Engineer: The target is secondary thiamine-phosphate synthase enzyme, or possibly one domain of it.

Target sequence: MTVVTKTFSFQSKGRDDMIDITSNVQDSLTASGLTSGIVIVFVPGSTASITTIEYEPGLLKDFPRAMEKLAPREAHYDHDARWGDGNGHSHVRASTIGPSLVVPFQNGRLMLGTWQQIIFIDFDNRPRSRNVIVQAMGE

Starting minibinder: NKEALIKFLESLIKKKRQEAELLEDFENKTKDEEVRRQLQSLQRALKDQIEVLWRKIEELRGESGEESQ

A model of the two together, with the target as the first chain:
């Protein structure tokens, strides 16, 4: 059993920025030298998430709409009582989706479906640099 | 509308349960106790997230009035 940890960074636009990170995760896995096991993809922070989606224009509109229904930007949040347009919604959205994803791999390749991409989502209000951790475990 | 959100959350629960199963399978295969503890910690985190999602679903169902208003 070997554990290999890789990190990559990128600039996020915030405001439900949805970034296809599938190739970044696969490249990190390839650099690990492992051929079979599981990979854990994790974003440090409380206002961003990792999940999967079909990365296509329709769903890129539908997903933020679903998030608005789940945790509206303009709702009252006790955590954001300081200013009227704070980021309380971003914390609720991120904790609901979750900060991590577990994907099995075999023959050095992520076992994703054909119409399934790994995405990073930044719910926060402002652009910022984000780090993603890729931790592969296996052989 | 509300039903669609509930179905979305149920789908997310299903994904997290599948992830927890992958972690459990890997935990049973490893001989490294440090890795085992880490995998157990991740499984616990997923269970906590699933509980949060179930509470949100129950809130949506408990707040269900007729959409006729």
């Amino acid at each position: 059993m070997t554990v290999v940890t890789k990190t990559f960074s990128f600039q996020s636009k915030g405001r439900d920025d949805m970034i296809d990170i599938t190739s970044n995760v696969q490249d990190s896995l390839t650099a690990s030298g492992l051929t079979s096991g599981i990979v854990i993809v994790f974003v440090p922070g409380s206002t961003a998430s990792i999940t999967t989606i079909e990365y296509e224009p329709g769903l890129l509109k539908d997903f933020p709409r679903a998030m608005e229904k789940l945790a509206p930007r303009e709702a009252h949040y006790d955590h954001d009582a300081r200013w009227g347009d704070g980021n309380g919604h971003s914390h609720v959205r991120a904790s609901t989706i979750g900060p991590s994803l577990v994907v099995p791999f075999q023959n050095g390749r992520l076992m994703l479906g054909t119409w399934q991409q790994i995405i990073f989502i930044d719910f926060d209000n402002r652009p910022r640099s984000r780090n993603v951790i890729v931790q592969a475990m296996g052989e | 509308n509300k039903e669609a959100l509930i179905k979305f959350l149920e789908s997310l629960i299903k994904k997290k349960r599948q992830e927890a199963e992958l972690l459990e399978d890997f935990e049973n295969k490893t001989k490294d106790e440090e890795v085992r503890r880490q995998l157990q910690s991740l499984q616990r985190a997923l269970k906590d997230q699933i509980e949060v999602l179930w509470r949100k679903i129950e809130e949506l169902r408990g707040e269900s009035g007729e959409e006729s208003q």

Analyst: Every structure and binding effect here is computed rather than measured.

Engineer: The first round swaps binder Phe26→Met. The ring, on helix 1, rests against target Met1, Gly37, Ile38, Met137 and Gly138. True or false: predicted binding gets worse.

Analyst: False; it improves greatly, and this becomes the working design. Met26 keeps all those partners except Gly138. Binder Leu22 gains target Ile38 and binder Val35 gains target Met137, while binder Leu42 eases off target Ile40. A flexible chain probably fits this hydrophobic patch better than a rigid ring.

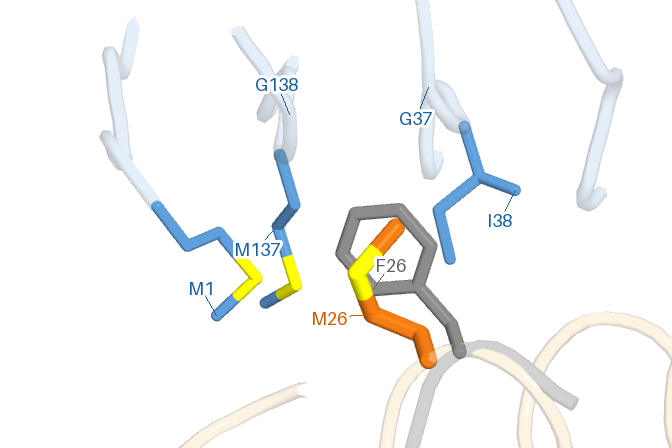
Binder Phe26→Met beside target Met1, Gly37, Ile38, Met137 and Gly138, with the old side chain gray, the new one orange and target residues blue. Only one of the repeated predictions is pictured each time, with dashes for its possible hydrogen bonds; some don't hold up in repeat predictions, and the text doesn't count them.

Engineer: Next come Leu22→Lys, Met26→Phe, Thr30→Met and Gln49→Thr. Leu22 contacts target Ile38, Val102 and Pro104, Met26 sits in its patch, Thr30 touches target Met1, and Gln49 grazes target Gly98 and Pro99. What is the expected effect?

Analyst: Much weaker binding, with no reliable binding mode predicted. Putting a charge among hydrophobic residues and restoring the ring are both plausible causes, but this round cannot separate them.

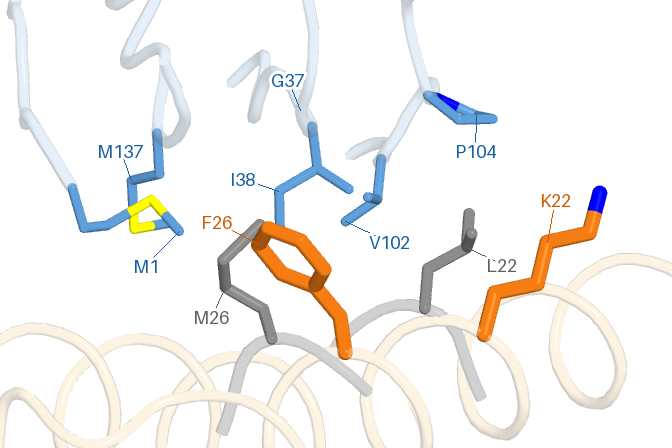
Binder Met26→Phe and Leu22→Lys with target Met1, Gly37, Ile38, Val102, Pro104 and Met137.

Engineer: Leu42, on helix 2, only brushes target Ile40. Would Leu42→Val be a gain or a loss?

Analyst: A large predicted loss. Val42 has no lasting target contact, binder Leu5 loses target Lys69, and binder Val35 loses target Met137. So faint an original contact hardly explains this. Valine is less suited to helices and may disturb the binder's own packing.

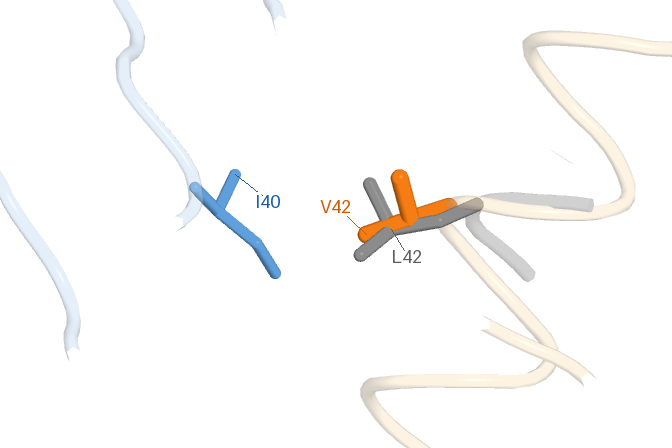
Binder Leu42→Val near target Ile40.

Engineer: Now Phe8→Ile, Lys15→Glu, Glu19→His and Arg44→Gln. Phe8 lies against target Phe63, Met67 and Ile97, and Lys15 hydrogen-bonds to target Thr52. Glu19 touches target Leu101 and Val102, bonding to the latter's backbone, while Arg44 has no regular partner. True or false: this binds less well in the model.

Analyst: True, far less well, and no dependable complex emerges. Several interface positions change at once, so the cause is unclear.

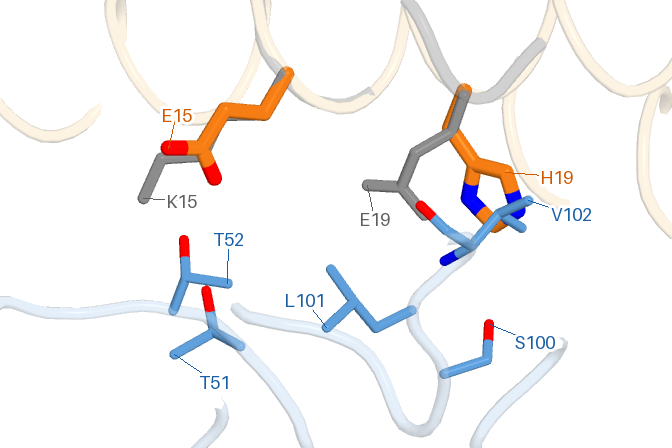
Binder Glu19→His and Lys15→Glu, overlaid on the earlier pose, with target Thr51, Thr52, Ser100, Leu101 and Val102.

Engineer: What should we expect from Glu19→Asp alone, shortening the side chain that bonds to target Val102?

Analyst: Essentially no predicted effect, so Glu19 stays. Asp19 keeps the backbone bond and packing with Val102 but loses Leu101, while binder Leu23 picks up target Ile40. The shorter acid apparently reaches far enough.

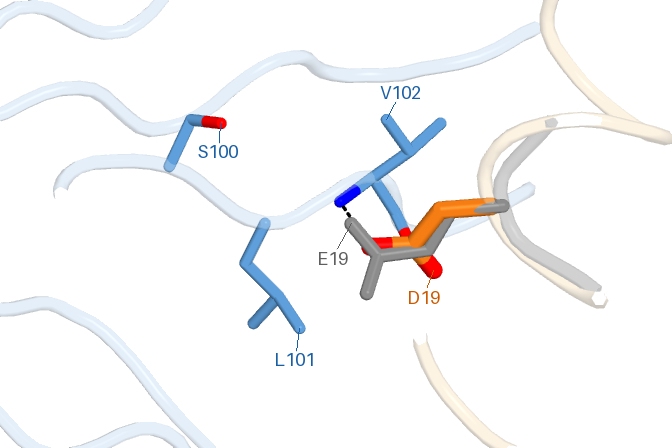
Binder Glu19→Asp with target Ser100, Leu101 and Val102.

Engineer: Take Lys2→Asn, Phe8→Ile, Lys15→Glu and Lys56→Ile. Lys2 has no stable partner, Phe8 meets target Phe63, Met67 and Ile97, Lys15 bonds to target Thr52, and Lys56 skims target Leu70. Gain or loss?

Analyst: A clear predicted gain, and all four enter the working design. Asn2 and the binder's Asn1 backbone hydrogen-bond to target Lys69. Glu15 bonds to target Thr51 and Thr52, including the Thr52 backbone, and touches Leu101. Ile56 packs against target Leu70, binder Leu5 adds target Ala66, and Ile8 keeps only Phe63.

A carboxylate suits hydroxyl and backbone donors, and isoleucine suits a leucine neighbor, though no single swap can take the credit. Ile8 and Glu15 also appeared in round four, which casts suspicion on His19 or Gln44 there.

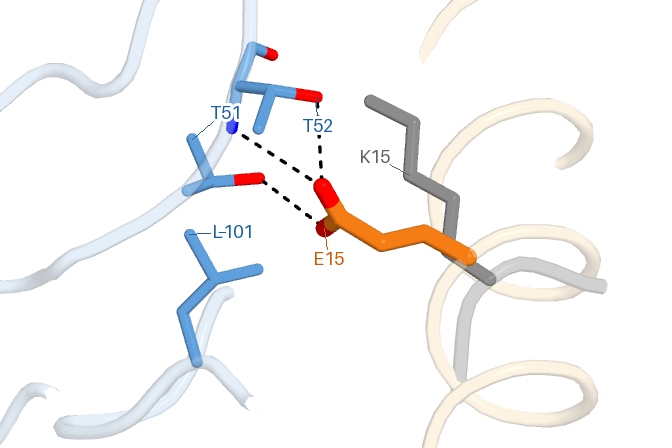
Binder Lys15→Glu with target Thr51, Thr52 and Leu101.

Engineer: Val52, on the binder's helix 2, makes no consistent target contact. True or false: Val52→Met weakens predicted binding.

Analyst: False; it binds about as well in the model, and Val52 stays. The longer methionine reaches target Thr96, but that touch seems to add little.

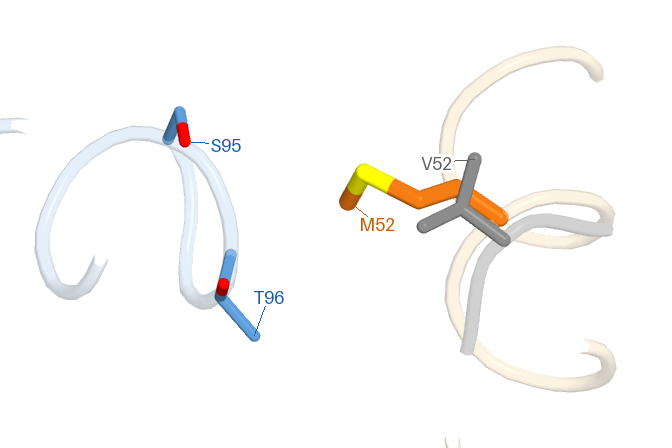
Binder Val52→Met near target Ser95 and Thr96.

Engineer: Lys14, on helix 1, also lacks a regular target partner. What is the expected effect of Lys14→Gln?

Analyst: No real change is expected, and we keep Lys14. Glutamine finds no partner either, so the charge here probably matters little.

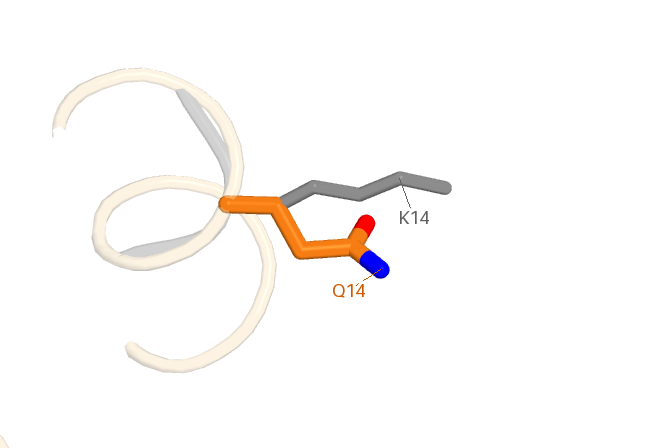
Binder Lys14→Gln, with no target residue close enough to draw.

Engineer: Consider Lys16→Arg, Glu19→His, Leu23→Ile and Gln38→Leu. Lys16 bonds to the backbone of target Ile97, Glu19 and Leu23 contact target Val102, and Gln38 bonds to target Gln135. Gain or loss?

Analyst: A heavy predicted loss, with no trustworthy placement of the binder. Three hydrogen-bonding side chains change together. His19 recurs from round four, which makes it a suspect without isolating it.

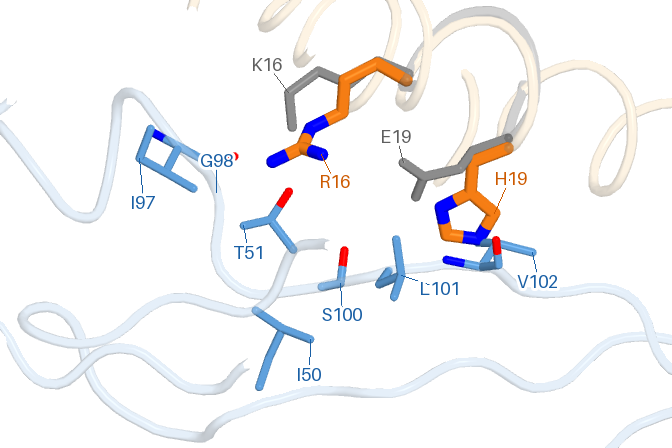
Binder Glu19→His and Lys16→Arg, overlaid on the earlier pose, with target Ile50, Thr51, Ile97, Gly98, Ser100, Leu101 and Val102.

Engineer: Then Asn1→Gln, Leu12→Gly, Glu19→Arg and Thr30→Ile. The old residues meet target Lys69, Ile97, Leu101 with Val102, and Met1, respectively. True or false: computed binding falls.

Analyst: True, sharply, and the binder's position becomes uncertain. Glycine removes a hydrophobic side chain and tends to loosen helices, while arginine cannot accept a backbone hydrogen bond as glutamate can. Either might contribute.

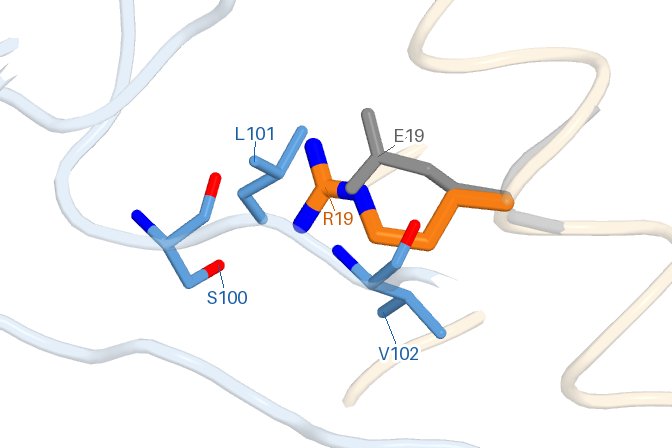
Binder Glu19→Arg, overlaid on the earlier pose, with target Ser100, Leu101 and Val102.

Engineer: What effect is expected from Gln38→Ser, at the helix 2 residue that bonds to target Gln135?

Analyst: About none in the prediction, so Gln38 remains. Serine loses the bond and makes no lasting replacement, which suggests this interaction is dispensable.

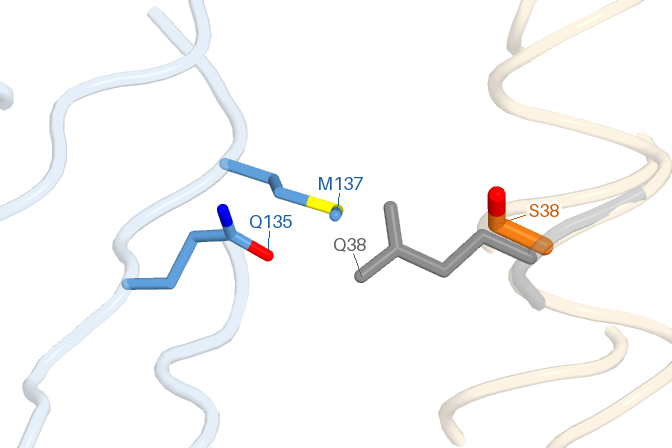
Binder Gln38→Ser near target Gln135 and Met137.

Engineer: Is Glu19→Ser, beside target Leu101 and Val102, a gain or a loss?

Analyst: Neither, by the prediction, and Glu19 is retained. Ser19 still touches Val102 and bonds to its backbone, though it loses Leu101. Nearby packing shifts: binder Glu15 and Leu23 gain target Thr51 and Ile40, while binder Met26 and Val35 lose target Gly37 and Met1. The hydrogen bond seems to matter more than the charge.

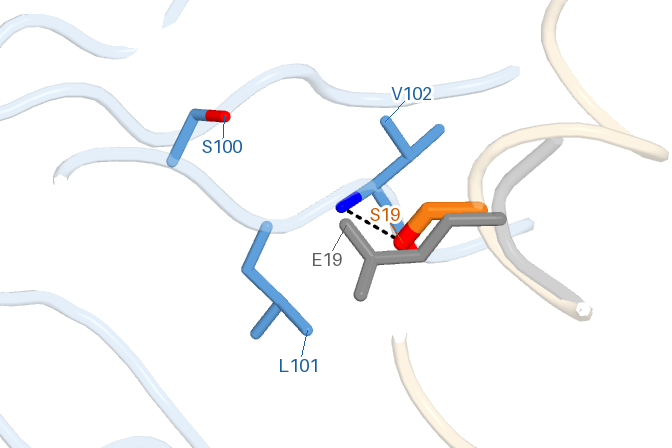
Binder Glu19→Ser with target Ser100, Leu101 and Val102.

Engineer: Now Glu15→Asp, Glu19→Ile, Met26→Pro and Leu39→Gln. Glu15 bonds to target Thr51 and Thr52, Glu19 bonds to target Val102, and both Met26 and Leu39 touch target Met137. True or false: predicted binding declines.

Analyst: True, steeply, with no convincing complex. Isoleucine's side chain cannot hydrogen-bond, proline disrupts helices, and glutamine makes a hydrophobic contact polar. Their separate costs are unknown.

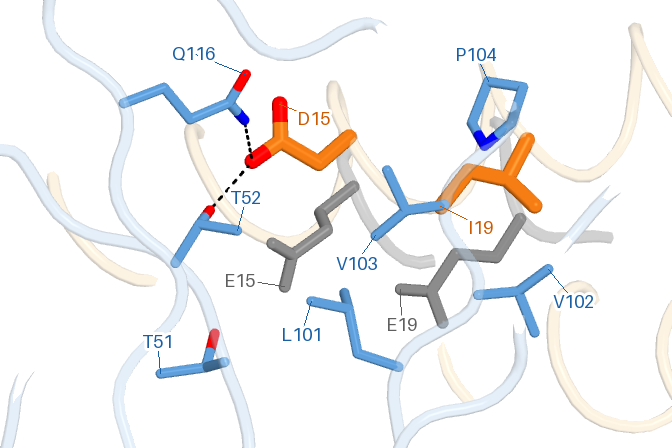
Binder Glu15→Asp and Glu19→Ile with target Thr51, Thr52, Leu101, Val102, Val103, Pro104 and Gln116.

Engineer: How about Leu5→Gln, Met26→Phe, Leu39→Met and Leu42→Tyr? Leu5 lies against target Ala66, Lys69 and Leu70, Met26 and Leu39 share target Met137, and Leu42 grazes target Ile40. What is the expected effect?

Analyst: Much weaker predicted binding. Gln5 keeps only Lys69, binder Ile8 loses target Phe63, and binder Glu15 loses its bond to the target Thr52 backbone. Phe26 trades target Gly37 for Gly138, Met39 holds Met137, and Tyr42 packs against Ile40. Binder Gln49 gains bonds to the backbone of target Ser95 and Thr96, but these evidently fail to compensate. The polar residue at position 5 and the returning ring are likely contributors.

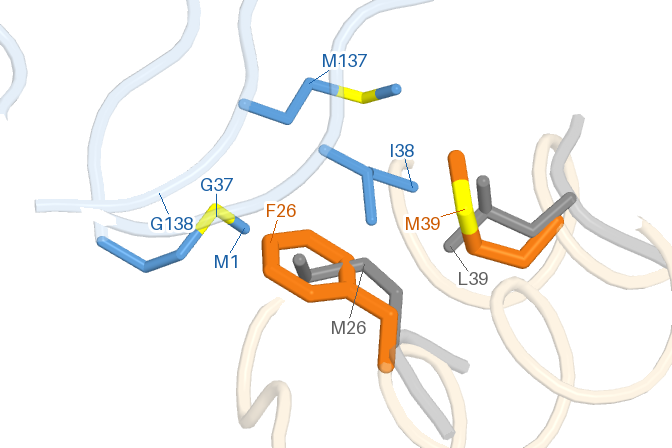
Binder Met26→Phe and Leu39→Met with target Met1, Gly37, Ile38, Met137 and Gly138.

Engineer: Take Leu5→Val, Leu9→Val, Glu19→Leu and Met26→Phe, all on helix 1. Leu5 contacts target Ala66, Lys69 and Leu70, Leu9 brushes target Thr96, Glu19 bonds to target Val102, and Met26 sits by target Ile38 and Met137. Gain or loss?

Analyst: A large predicted loss, without a reliable binding mode. Leucine cannot supply the side-chain bond at position 19, the valines may weaken the helix, and phenylalanine reverses an earlier gain. The blame could be shared.

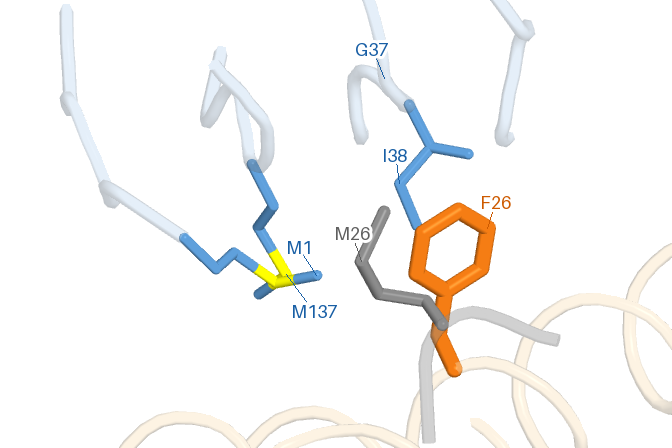
Binder Met26→Phe with target Met1, Gly37, Ile38 and Met137.

Engineer: Next are Glu15→Asp, Met26→Phe, Gln38→Ala and Leu42→Val. The old residues meet target Thr51 and Thr52, the Met137 patch, Gln135 and, faintly, Ile40. True or false: the model has this binding less well.

Analyst: True, far less well, and it cannot place the binder with confidence. Phe26 and Val42 each did worse than their alternatives in single swaps, so they may suffice to explain it. We cannot judge Asp15 separately.

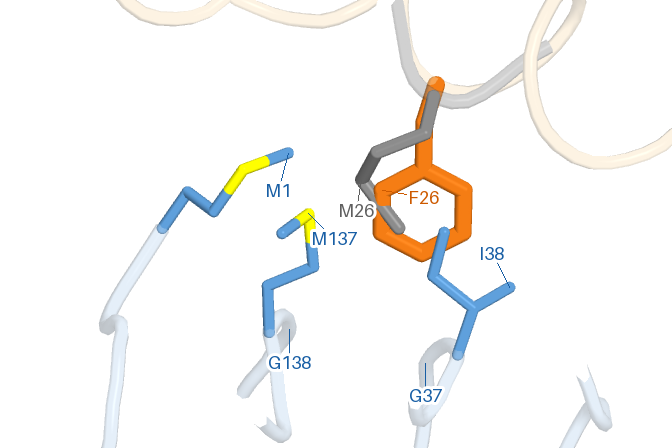
Binder Met26→Phe with target Met1, Gly37, Ile38, Met137 and Gly138.

Engineer: What is the expected effect of Glu19→Tyr alone, at the contact with target Leu101 and Val102?

Analyst: Greatly diminished predicted binding, with no dependable complex. The ring is probably too bulky to put its hydroxyl where the backbone bond forms. That fits the other swaps here: aspartate and serine are tolerated, while every variant carrying histidine, arginine, isoleucine or leucine fares badly, albeit alongside other changes.

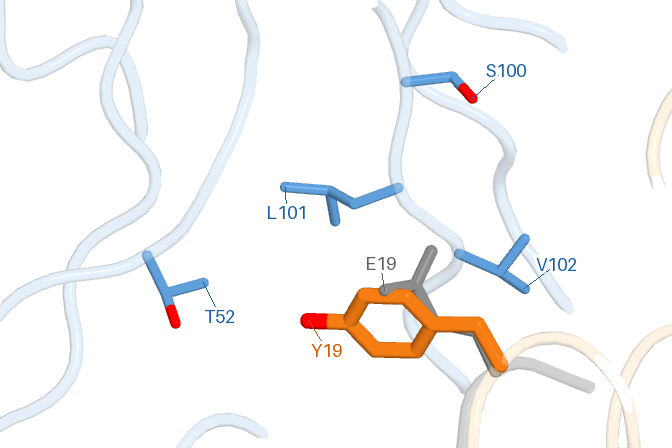
Binder Glu19→Tyr with target Thr52, Ser100, Leu101 and Val102.

Engineer: Which design comes out best overall?

Analyst: The working design from round six, carrying Lys2→Asn, Phe8→Ile, Lys15→Glu, Phe26→Met and Lys56→Ile. Its predicted binding is far better than the start's, and its interface is modelled with confidence.

Final sequence: NNEALIKILESLIKEKRQEAELLEDMENKTKDEEVRRQLQSLQRALKDQIEVLWRIIEELRGESGEESQ

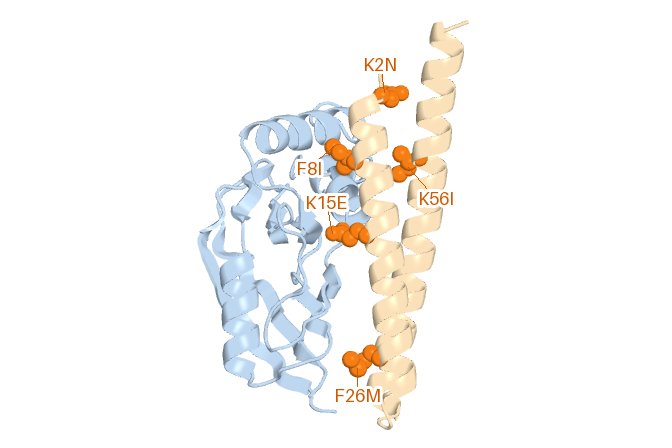
The whole final complex, with the target pale blue, the binder pale orange and side chains that differ from the start as orange spheres.

Engineer: So what does this target want from a binder?

Analyst: The predictions favor hydrophobic packing at both ends of helix 1, with hydrogen bonds between. At one end, binder Leu5, Ile8, Leu12 and, from helix 2, Ile56 cover target Phe63, Ala66, Leu70 and Ile97, while Asn2 bonds to target Lys69. At the other, binder Leu22, Leu23, Met26, Val35 and Leu39 cover target Met1, Ile38, Val102, Pro104 and Met137. Methionine over phenylalanine at position 26 is the clearest single gain.

In the middle, binder Glu15 engages target Thr51 and Thr52, and binder Lys16 bonds to the backbone of target Ile97. Position 19 favors glutamate, aspartate or serine against the backbone of target Val102. Binder positions 14, 38 and 52 tolerate the swaps tried.

The predictions argue against tyrosine at binder position 19, phenylalanine at 26 and valine at 42. On weaker evidence from combined swaps, they also disfavor other bulky or nonpolar residues at 19, polar residues in the hydrophobic patches, and glycine or proline within helix 1.